# Fitting a minibinder around a glutamate and its greasy neighbors

One glutamate in the Glycosyltransferase 2-like domain-containing protein from Rhodospirillales offers a binder both a negative charge and a backbone open to hydrogen bonding. It sits on a strand beside a patch of leucines and aromatic rings, with arginines around the rim.

Target sequence: MADRPLVSIITPSWGREAFLPLCHARVLSQTVPDVEWLVFDDSPRPSAYLQPLAGPRLKYFYAPRRYAIGEKRNILAEHARGEIIVHFDDDDFYAPHYVERLLGWLEEGHDAVTLSGWFLHSAVHGTFGYWDTARGGSHHRWGRTTRSYVEAPETPPSDDNVLGYGFSYAYRRSVWEAVRFPPVNACEDAPFMKAARERFRVAAFPDAEGLCLHTLHARSTSLCLPQYELPPLLLERLFGPEITAYTGGGVGQT

Starting binder: MDSFEEEKEKFYEETLKNLEEKYYKKNGSSKEYKEILREVIREFMEMNEEFMKNYSKEYEEEE

Folding the sequences together gives this model.
Amino acid sequence: MADRPLVSIITPSWGREAFLPLCHARVLSQTVPDVEWLVFDDSPRPSAYLQPLAGPRLKYFYAPRRYAIGEKRNILAEHARGEIIVHFDDDDFYAPHYVERLLGWLEEGHDAVTLSGWFLHSAVHGTFGYWDTARGGSHHRWGRTTRSYVEAPETPPSDDNVLGYGFSYAYRRSVWEAVRFPPVNACEDAPFMKAARERFRVAAFPDAEGLCLHTLHARSTSLCLPQYELPPLLLERLFGPEITAYTGGGVGQT
Amino acid sequence: MDSFEEEKEKFYEETLKNLEEKYYKKNGSSKEYKEILREVIREFMEMNEEFMKNYSKEYEEEE
Repeated sequence: MADRPLVSIITPSWGREAFLPLCHARVLSQTVPDVEWLVFDDSPRPSAYLQPLAGPRLKYFYAPRRYAIGEKRNILAEHARGEIIVHFDDDDFYAPHYVERLLGWLEEGHDAVTLSGWFLHSAVHGTFGYWDTARGGSHHRWGRTTRSYVEAPETPPSDDNVLGYGFSYAYRRSVWEAVRFPPVNACEDAPFMKAARERFRVAAFPDAEGLCLHTLHARSTSLCLPQYELPPLLLERLFGPEITAYTGGGVGQT
Repeated sequence: MDSFEEEKEKFYEETLKNLEEKYYKKNGSSKEYKEILREVIREFMEMNEEFMKNYSKEYEEEE
């Protein structure tokens, strides 16, 4: 009979076949032992990598049509059996202590948590950075094809940025049972956490230690506004040698 | 634009070297490397803001 895991890691995926083995390795690397992984894949074809690996601890759902990201998150959360739901985006790097750290924050009396500050890498520009979303102020703008620096020291922080990046969510299942994701492609994350904050203890914490690397690609729709550009040589020092698979350029678009 | 990228790389190398030496000297060998690295990154971020203000207009434009 299947175990009832403490933690359900959920991953919506489309067109990220090359990343799926990497994401799987990140799930397997977690120091928390009772984990299941659920993937909802609405790519044109099923994953040749994940489909044969499906089993008690790896649930692979495939659909031959596109879903909005909020729809995929709700489907995944509905099938999740864990007391805690954790988001892994398929193209982001999660360090071995990532889940353990977020569980620690939940155990401090919170019902849902996210990173308020986090490391990021743009494959488009070859840049490494950090965005303190709780700070505001002057920042880089890393667009799809261009980049610039905006001198705006008076810019306030925004709740939409602090709460709006679902790649780093962890929450008790009871939060999702009370508050669902909007079934839309954009801006689905902040409304979930804002609604949750009305009823539950929601908190945001900075990544001060290299828990996660958020990645940006040519086809990314998210705009990120890091205040800090960091030397790329720090990537391997901070995240270890496995990070090069995420930052070496050209991990498949297909 | 090669000279901007060269100057940025020099700034990174020199700043990182100086910060690592500062924190190593301050803490000796009793702290784990990861703890030292975190403090170096934090302080580098503060210095980076000043550097980028001086060089922000030298970003390359892409077609």

The glutamate is Glu229, and the 63-residue binder lays two helices over the surface around it. Every residue numbered above 100 here is the target's, and the rest are the binder's.

At each step, a script makes substitutions in the baseline, the best design so far, and they carry forward only if they improve on it. All structures and outcomes are computed, and none has been confirmed by experiment.

## The hydrophobic center

What does p.Tyr33Asp/p.Phe44Met do to helix 2, where Tyr33 grazes the target's Arg237 and Phe44 rests on Leu230 and Pro231?

Prediction: The pair is neutral, so the baseline stands. Asp33 has no lasting contact, while Met44 keeps Pro231 but loses Leu230. A flexible hydrophobic chain can apparently stand in for the ring.

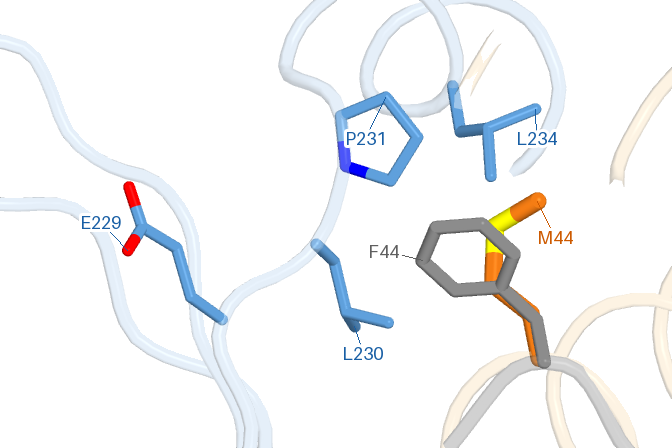
Close-up of p.Phe44Met near Leu230 and Pro231, with the old side chain gray, the new one orange and target residues blue. Dashes in these pictures mark polar contacts in a single prediction; the discussion ignores those that don't recur across predictions.

How does p.Arg38Tyr/p.Phe44Val/p.Met45Trp/p.Glu49Gln fare? Along helix 2, Arg38 meets Ala208 and Glu209, Phe44 covers Leu230 and Pro231, and Met45 lies against Tyr130, Tyr228 and Leu230. Glu49 pairs with Arg135 and touches Tyr228.

Prediction: The calculation disfavors it and cannot place the binder reliably. Reshaping the hydrophobic face while removing a salt bridge may spoil the fit, though no single substitution can be blamed.

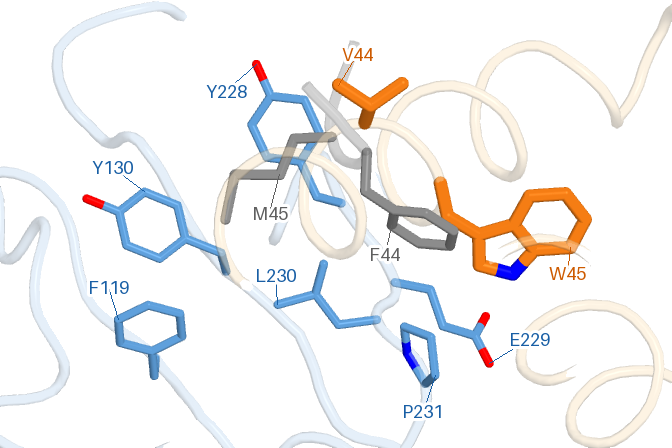
The p.Phe44Val/p.Met45Trp substitutions, laid onto the earlier pose beside Tyr130, Tyr228 and Leu230.

What about p.Ile41Pro/p.Phe44Ser? Ile41 nestles among Phe119, Leu234 and Leu238, one helical turn from Phe44 on Leu230 and Pro231.

Prediction: This step is deleterious, and no dependable binding mode emerges. Proline tends to break helices and serine is small and polar, so both shape and hydrophobic cover probably suffer.

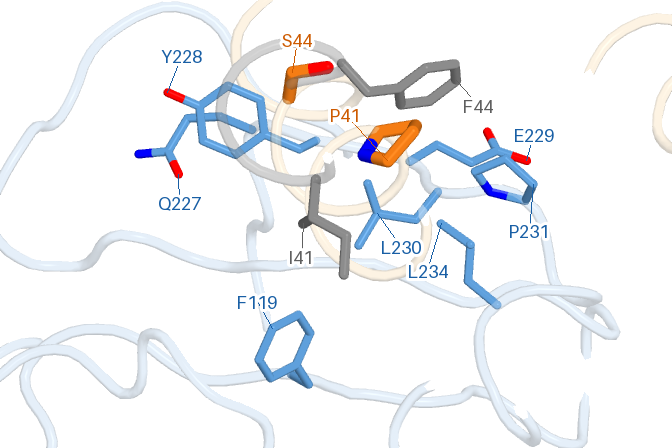
The p.Ile41Pro/p.Phe44Ser pair, overlaid on the earlier pose near Phe119, Leu230 and Leu234.

What follows from p.Lys8His/p.Glu20Gln/p.Tyr33Ser/p.Phe44Val? On helix 1, Lys8 forms a salt bridge with Glu229 near the like-charged Arg147, and Glu20 forms one with Arg237. Tyr33 skims Arg237, and Phe44 sits over Leu230 and Pro231.

Prediction: The set is disfavored, leaving the binder's position uncertain. The lost charge pairs could be responsible, as could valine's shorter reach.

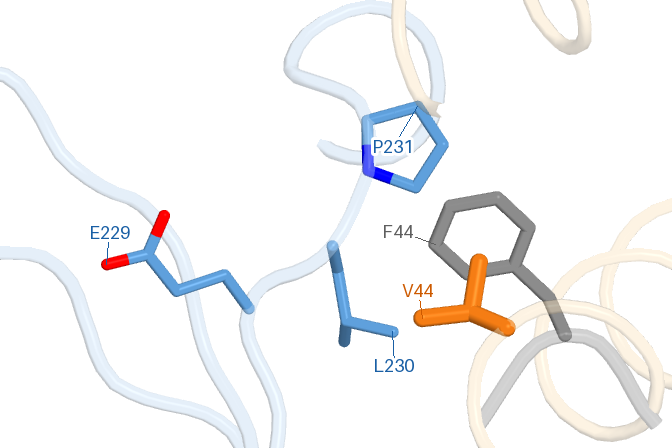
The p.Phe44Val substitution beside Glu229, Leu230 and Pro231.

## Along the target's strands

Does p.Glu9Gln/p.Glu49Asp matter? Glu9 on helix 1 has no regular partner, while Glu49 reaches Arg135 and leans on Tyr228.

Prediction: The calculation favors the pair, which becomes the baseline. Asp49 gives up Arg135, lies against Tyr149, Val150 and Tyr228, and hydrogen bonds to the Val150 backbone. Elsewhere, Phe4 gains Arg147 and Met45 loses Leu230. The shorter acid may fit the strands better, although removing the charge at position 9 could also contribute.

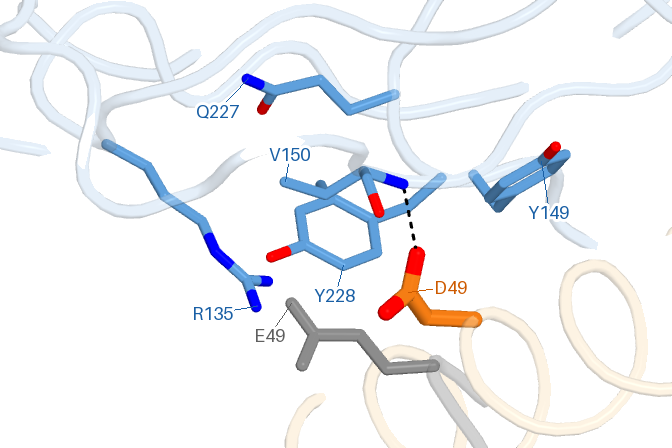
The p.Glu49Asp substitution among Arg135, Tyr149, Val150 and Tyr228.

Where does p.Tyr12Asp/p.Tyr33Asp/p.Ile41Asn/p.Lys53Asn lead? In this baseline, Tyr12 on helix 1 touches Pro231, Tyr33 hydrogen bonds to Arg237, and Ile41 contacts Phe119, Leu230, Leu234 and Leu238. Lys53 rests on Tyr149 near Arg135.

Prediction: The result is strongly deleterious, with no trustworthy placement. A likely cost is putting polar groups at positions 12 and 41, where they would shed water to face a nonpolar surface.

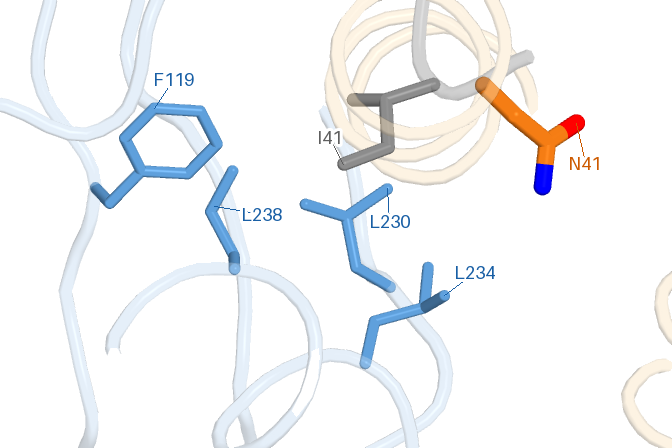
The p.Ile41Asn substitution, laid onto the earlier pose among Phe119, Leu230, Leu234 and Leu238.

What is the effect of p.Met45His/p.Glu63Gln? Met45 lies against Tyr130 and Tyr228, while Glu63, at the chain's end, has no stable contact.

Prediction: It is heavily disfavored, and the binding geometry is unresolved. Suspicion falls on the polar histidine, since position 45 is in the interface, but this step does not isolate it.

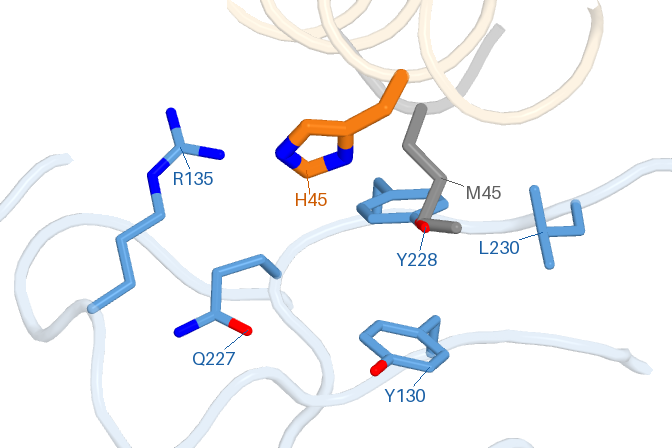
The p.Met45His substitution near Tyr130, Arg135 and Tyr228.

How does helix 2 take p.Asn48His/p.Glu60Asn? Asn48 hydrogen bonds to the Glu229 backbone, and Glu60 only brushes His140 and Trp142.

Prediction: The pair is beneficial and carries forward. His48 keeps the backbone bond, adds a hydrogen bond to His140, and fits against His140, Tyr228 and Glu229. Asn60 meets Ser148 and bonds to the Tyr149 backbone.

The binder also shifts. Met45 regains Leu230, Ser56 bonds to Glu151 and Tyr59 reaches Ser148, while Phe4 leaves Arg147, Asp49 leaves Tyr149 and Tyr33 loses its bond to Arg237. Either new residue may help by matching the polar groups along the strands.

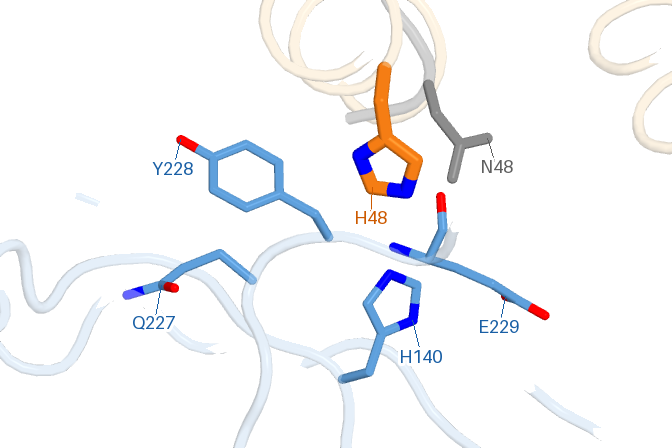
The p.Asn48His substitution beside His140, Tyr228 and Glu229.

What does p.Met45His do alone, with Met45 now touching Tyr130, Tyr228 and Leu230?

Prediction: The calculation disfavors it. His45 has the same neighbors, so the contacts alone do not explain the drop. Flexible, nonpolar methionine probably suits this pocket better than a rigid, polar ring.

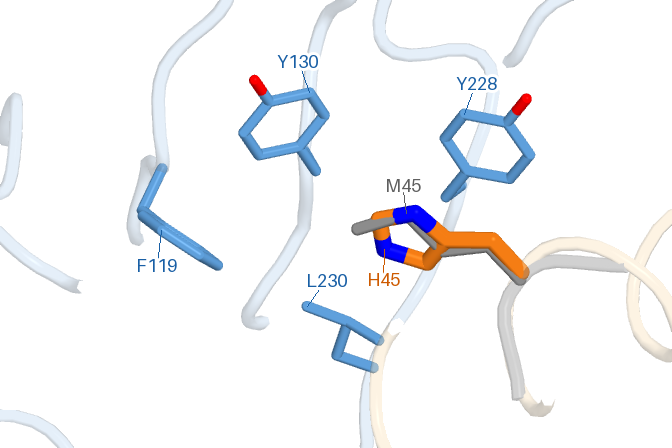
The p.Met45His substitution among Phe119, Tyr130, Tyr228 and Leu230.

## Helix 1 and the tyrosine pocket

Does p.Lys17Leu make a difference, given that Lys17 on helix 1 has no persistent target contact?

Prediction: It is strongly deleterious. Leu17 finds no partner either, yet the binder moves, parting Glu5 from Arg147 and Met52 from Tyr149 and breaking the Ser56 bond to Glu151. Lys53 ends up near the like-charged Arg135. These changes may account for the cost, but why leucine causes them is unclear.

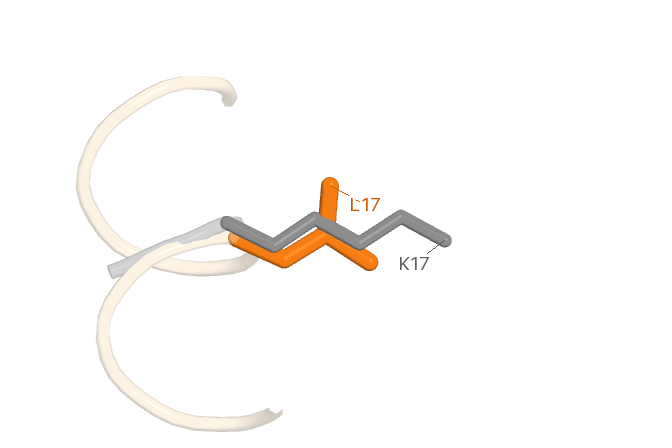
The p.Lys17Leu substitution, with no target residue near enough to draw.

What happens with p.Tyr12Leu/p.Met45His? Tyr12 now hydrogen bonds to Glu229 and lies against it and Pro231, while Met45 occupies the pocket of Tyr130, Tyr228 and Leu230.

Prediction: The combination is sharply disfavored, and the binder cannot be placed with confidence. His45 is already costly alone, so this says little about leucine by itself.

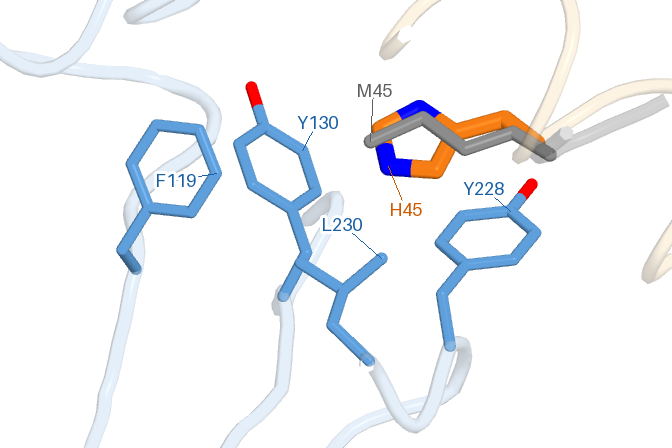
The p.Met45His substitution facing Phe119, Tyr130, Tyr228 and Leu230.

And p.Tyr12Arg/p.Met45Tyr, which replaces the same residues on Glu229 and Pro231 and in the pocket?

Prediction: This too is highly deleterious, without a credible arrangement to inspect. Tyrosine may be too bulky for the pocket, or arginine a poor cover for Pro231.

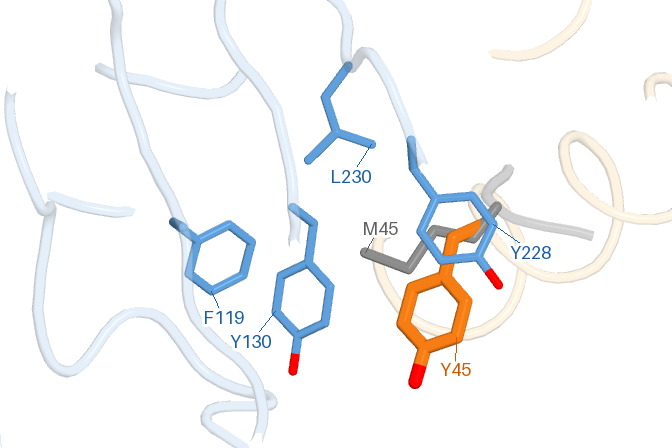
The p.Met45Tyr substitution against Phe119, Tyr130, Tyr228 and Leu230.

## The rim and its ties to the center

What comes of p.Lys8Asn/p.Ser56Ala? Lys8 pairs with Glu229 close to Arg147, and Ser56, late in helix 2, touches Tyr149 and hydrogen bonds to Glu151.

Prediction: The calculation strongly disfavors the pair and leaves the complex ill defined. Asparagine cannot form the salt bridge and alanine has no hydroxyl, so either loss could matter.

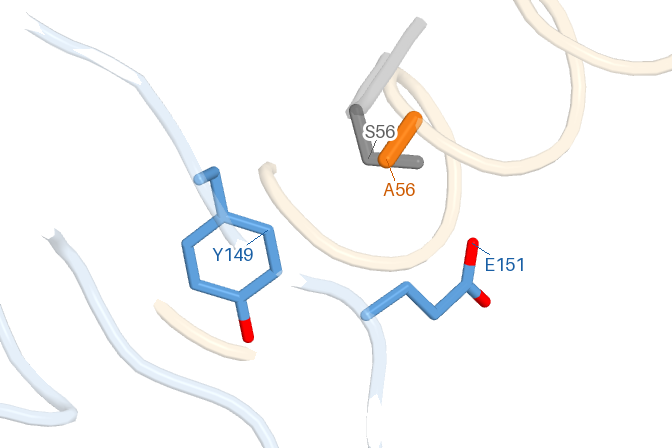
The p.Ser56Ala substitution, overlaid on the earlier pose by Tyr149 and Glu151.

How about p.Ser56Ile/p.Tyr59Gln? Ser56 contacts Tyr149 and Glu151, while Tyr59 lies along Ser148 and Tyr149 and hydrogen bonds to Glu229.

Prediction: The change is neutral and is not kept. Ile56 touches Tyr149 and Glu151 without a hydrogen bond, and Gln59 has no consistent contact. The serine's bond therefore looks replaceable, which hints that Lys8 matters in the previous step, though isoleucine's bulk may be compensating here.

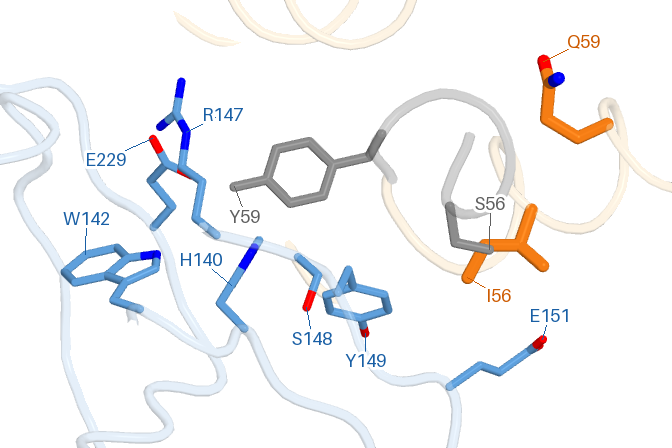
The p.Ser56Ile/p.Tyr59Gln pair near Ser148, Tyr149, Glu151 and Glu229.

What does p.Arg38Leu do, now that Arg38 forms a salt bridge with Glu209 in a target loop?

Prediction: The calculation is indifferent, and arginine stays. Leu38 rests against Glu209 and Leu238, and Lys34 gains a hydrogen bond to the Glu209 backbone. These gains plausibly offset the lost charge pair.

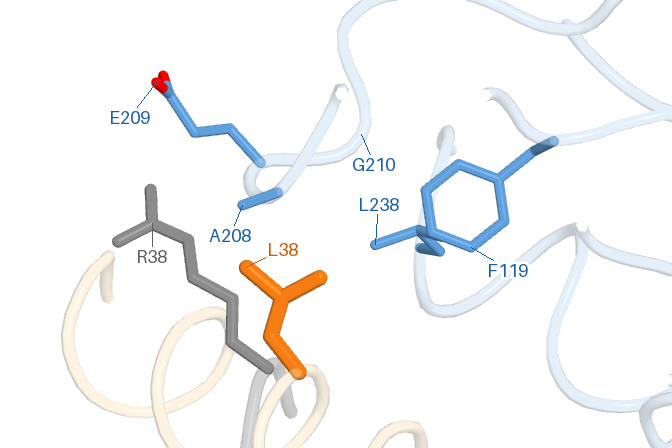
The p.Arg38Leu substitution beside Ala208, Glu209 and Leu238.

How does p.Arg38Lys/p.Ile41Met/p.Phe44Gln/p.Glu61Lys compare? Arg38 pairs with Glu209, Ile41 touches Leu238, Phe44 covers Leu230 and Pro231, and Glu61 has no fixed partner.

Prediction: The set is severely deleterious, and its contacts cannot be read reliably. Polar glutamine at position 44 is a reasonable suspect, since similarly sized methionine appears tolerated there, but the other substitutions may share the cost.

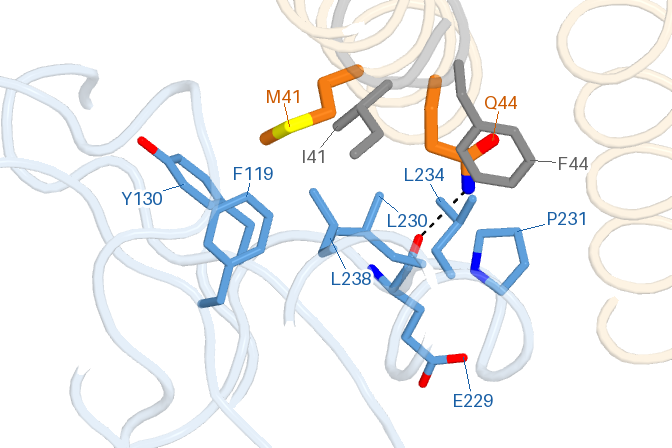
The p.Ile41Met/p.Phe44Gln substitutions near Phe119, Leu230, Pro231 and Leu238.

What results from p.Tyr12Leu/p.Glu13Lys/p.Gly28Ala/p.Glu61Lys? Tyr12 bonds to Glu229 and touches Pro231. Glu13 on helix 1, Gly28 in the connecting loop and Glu61 on helix 2 make no sustained contact.

Prediction: The calculation favors the set, and all four join the baseline. Leu12 lies against Glu229 and Pro231 without the hydrogen bond, Lys8 gains a bond to His140, and Tyr59 leaves Ser148 and Tyr149. Nonpolar cover may be enough at position 12, and the lysines may help by tempering the binder's negative charge. The credit cannot be divided.

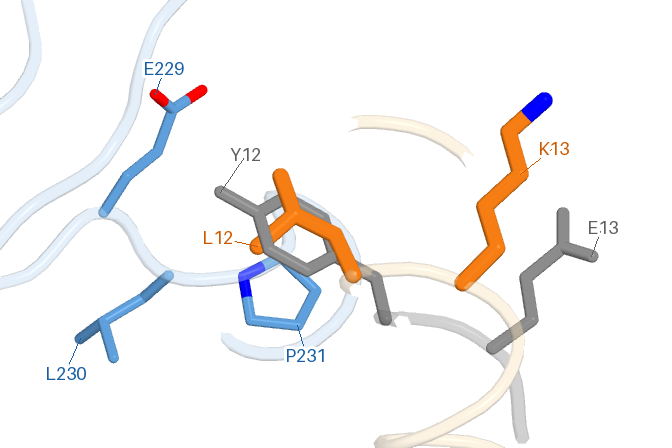
The p.Tyr12Leu/p.Glu13Lys substitutions with Glu229, Leu230 and Pro231.

What about p.Arg38Val, in a baseline where Arg38 merely grazes Ala208?

Prediction: It is beneficial and is kept. Val38 makes only glancing contact with Ala208 and Glu209, while Lys34 gains a hydrogen bond to the Leu238 backbone. Valine's own contacts explain little. With no salt bridge left to lose, a smaller side chain may simply let Lys34 settle.

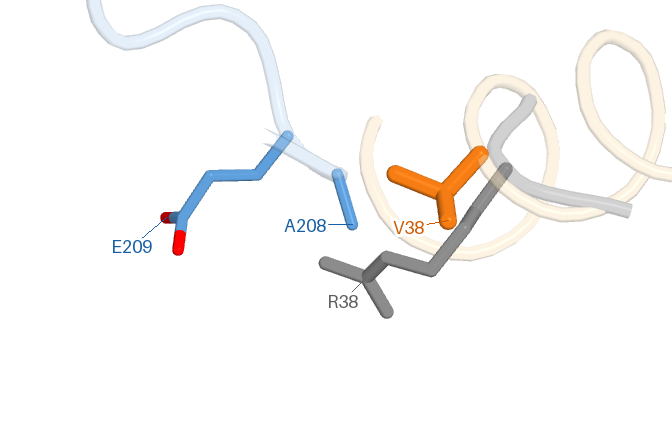
The p.Arg38Val substitution next to Ala208 and Glu209.

## The whole interface

That step gives the best design overall, which the calculation strongly favors over the start and models with a confident interface. It carries p.Glu9Gln/p.Tyr12Leu/p.Glu13Lys/p.Gly28Ala/p.Arg38Val/p.Asn48His/p.Glu49Asp/p.Glu60Asn/p.Glu61Lys.

Final binder: MDSFEEEKQKFLKETLKNLEEKYYKKNASSKEYKEILVEVIREFMEMHDEFMKNYSKEYNKEE

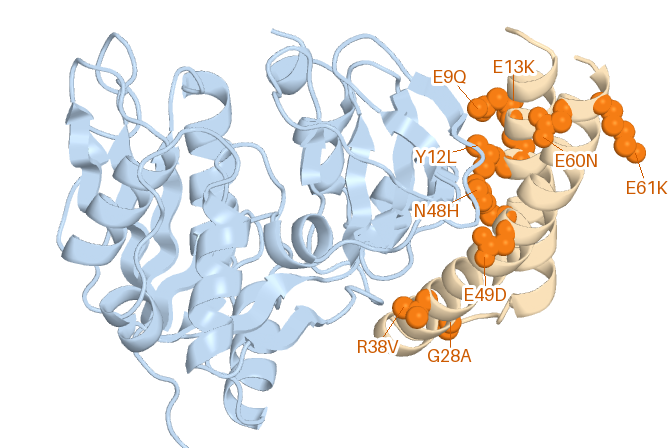
The final complex, with the target pale blue, the binder pale orange and side chains that differ from the start as orange spheres.

The predictions favor a hydrophobic center. Leu12, Leu16, Leu37, Ile41 and Phe44 cover the target's Phe119 and its nonpolar residues from Leu230 to Leu238, while Met45 fits against Tyr130 and Tyr228. Methionine is preferred to histidine at 45 and appears acceptable at 44. At the edge, a small valine suits position 38.

Around that center, they favor matched polar groups. Glu229 takes a salt bridge from Lys8 and a backbone hydrogen bond from His48. The acids Glu5, Glu20 and Asp49 pair with Arg147, Arg237 and Arg135 respectively, the last pairing being present again in the final model. Lys34 bonds to the target's backbone, and Asn60 to Glu151.

The calculations argue against proline or polar residues at 41, small or polar ones at 44, rings at 45 and loss of the charge at 8, although most of that evidence comes from combined substitutions. They also favor keeping lysine over leucine at 17, even though neither holds a contact with the target.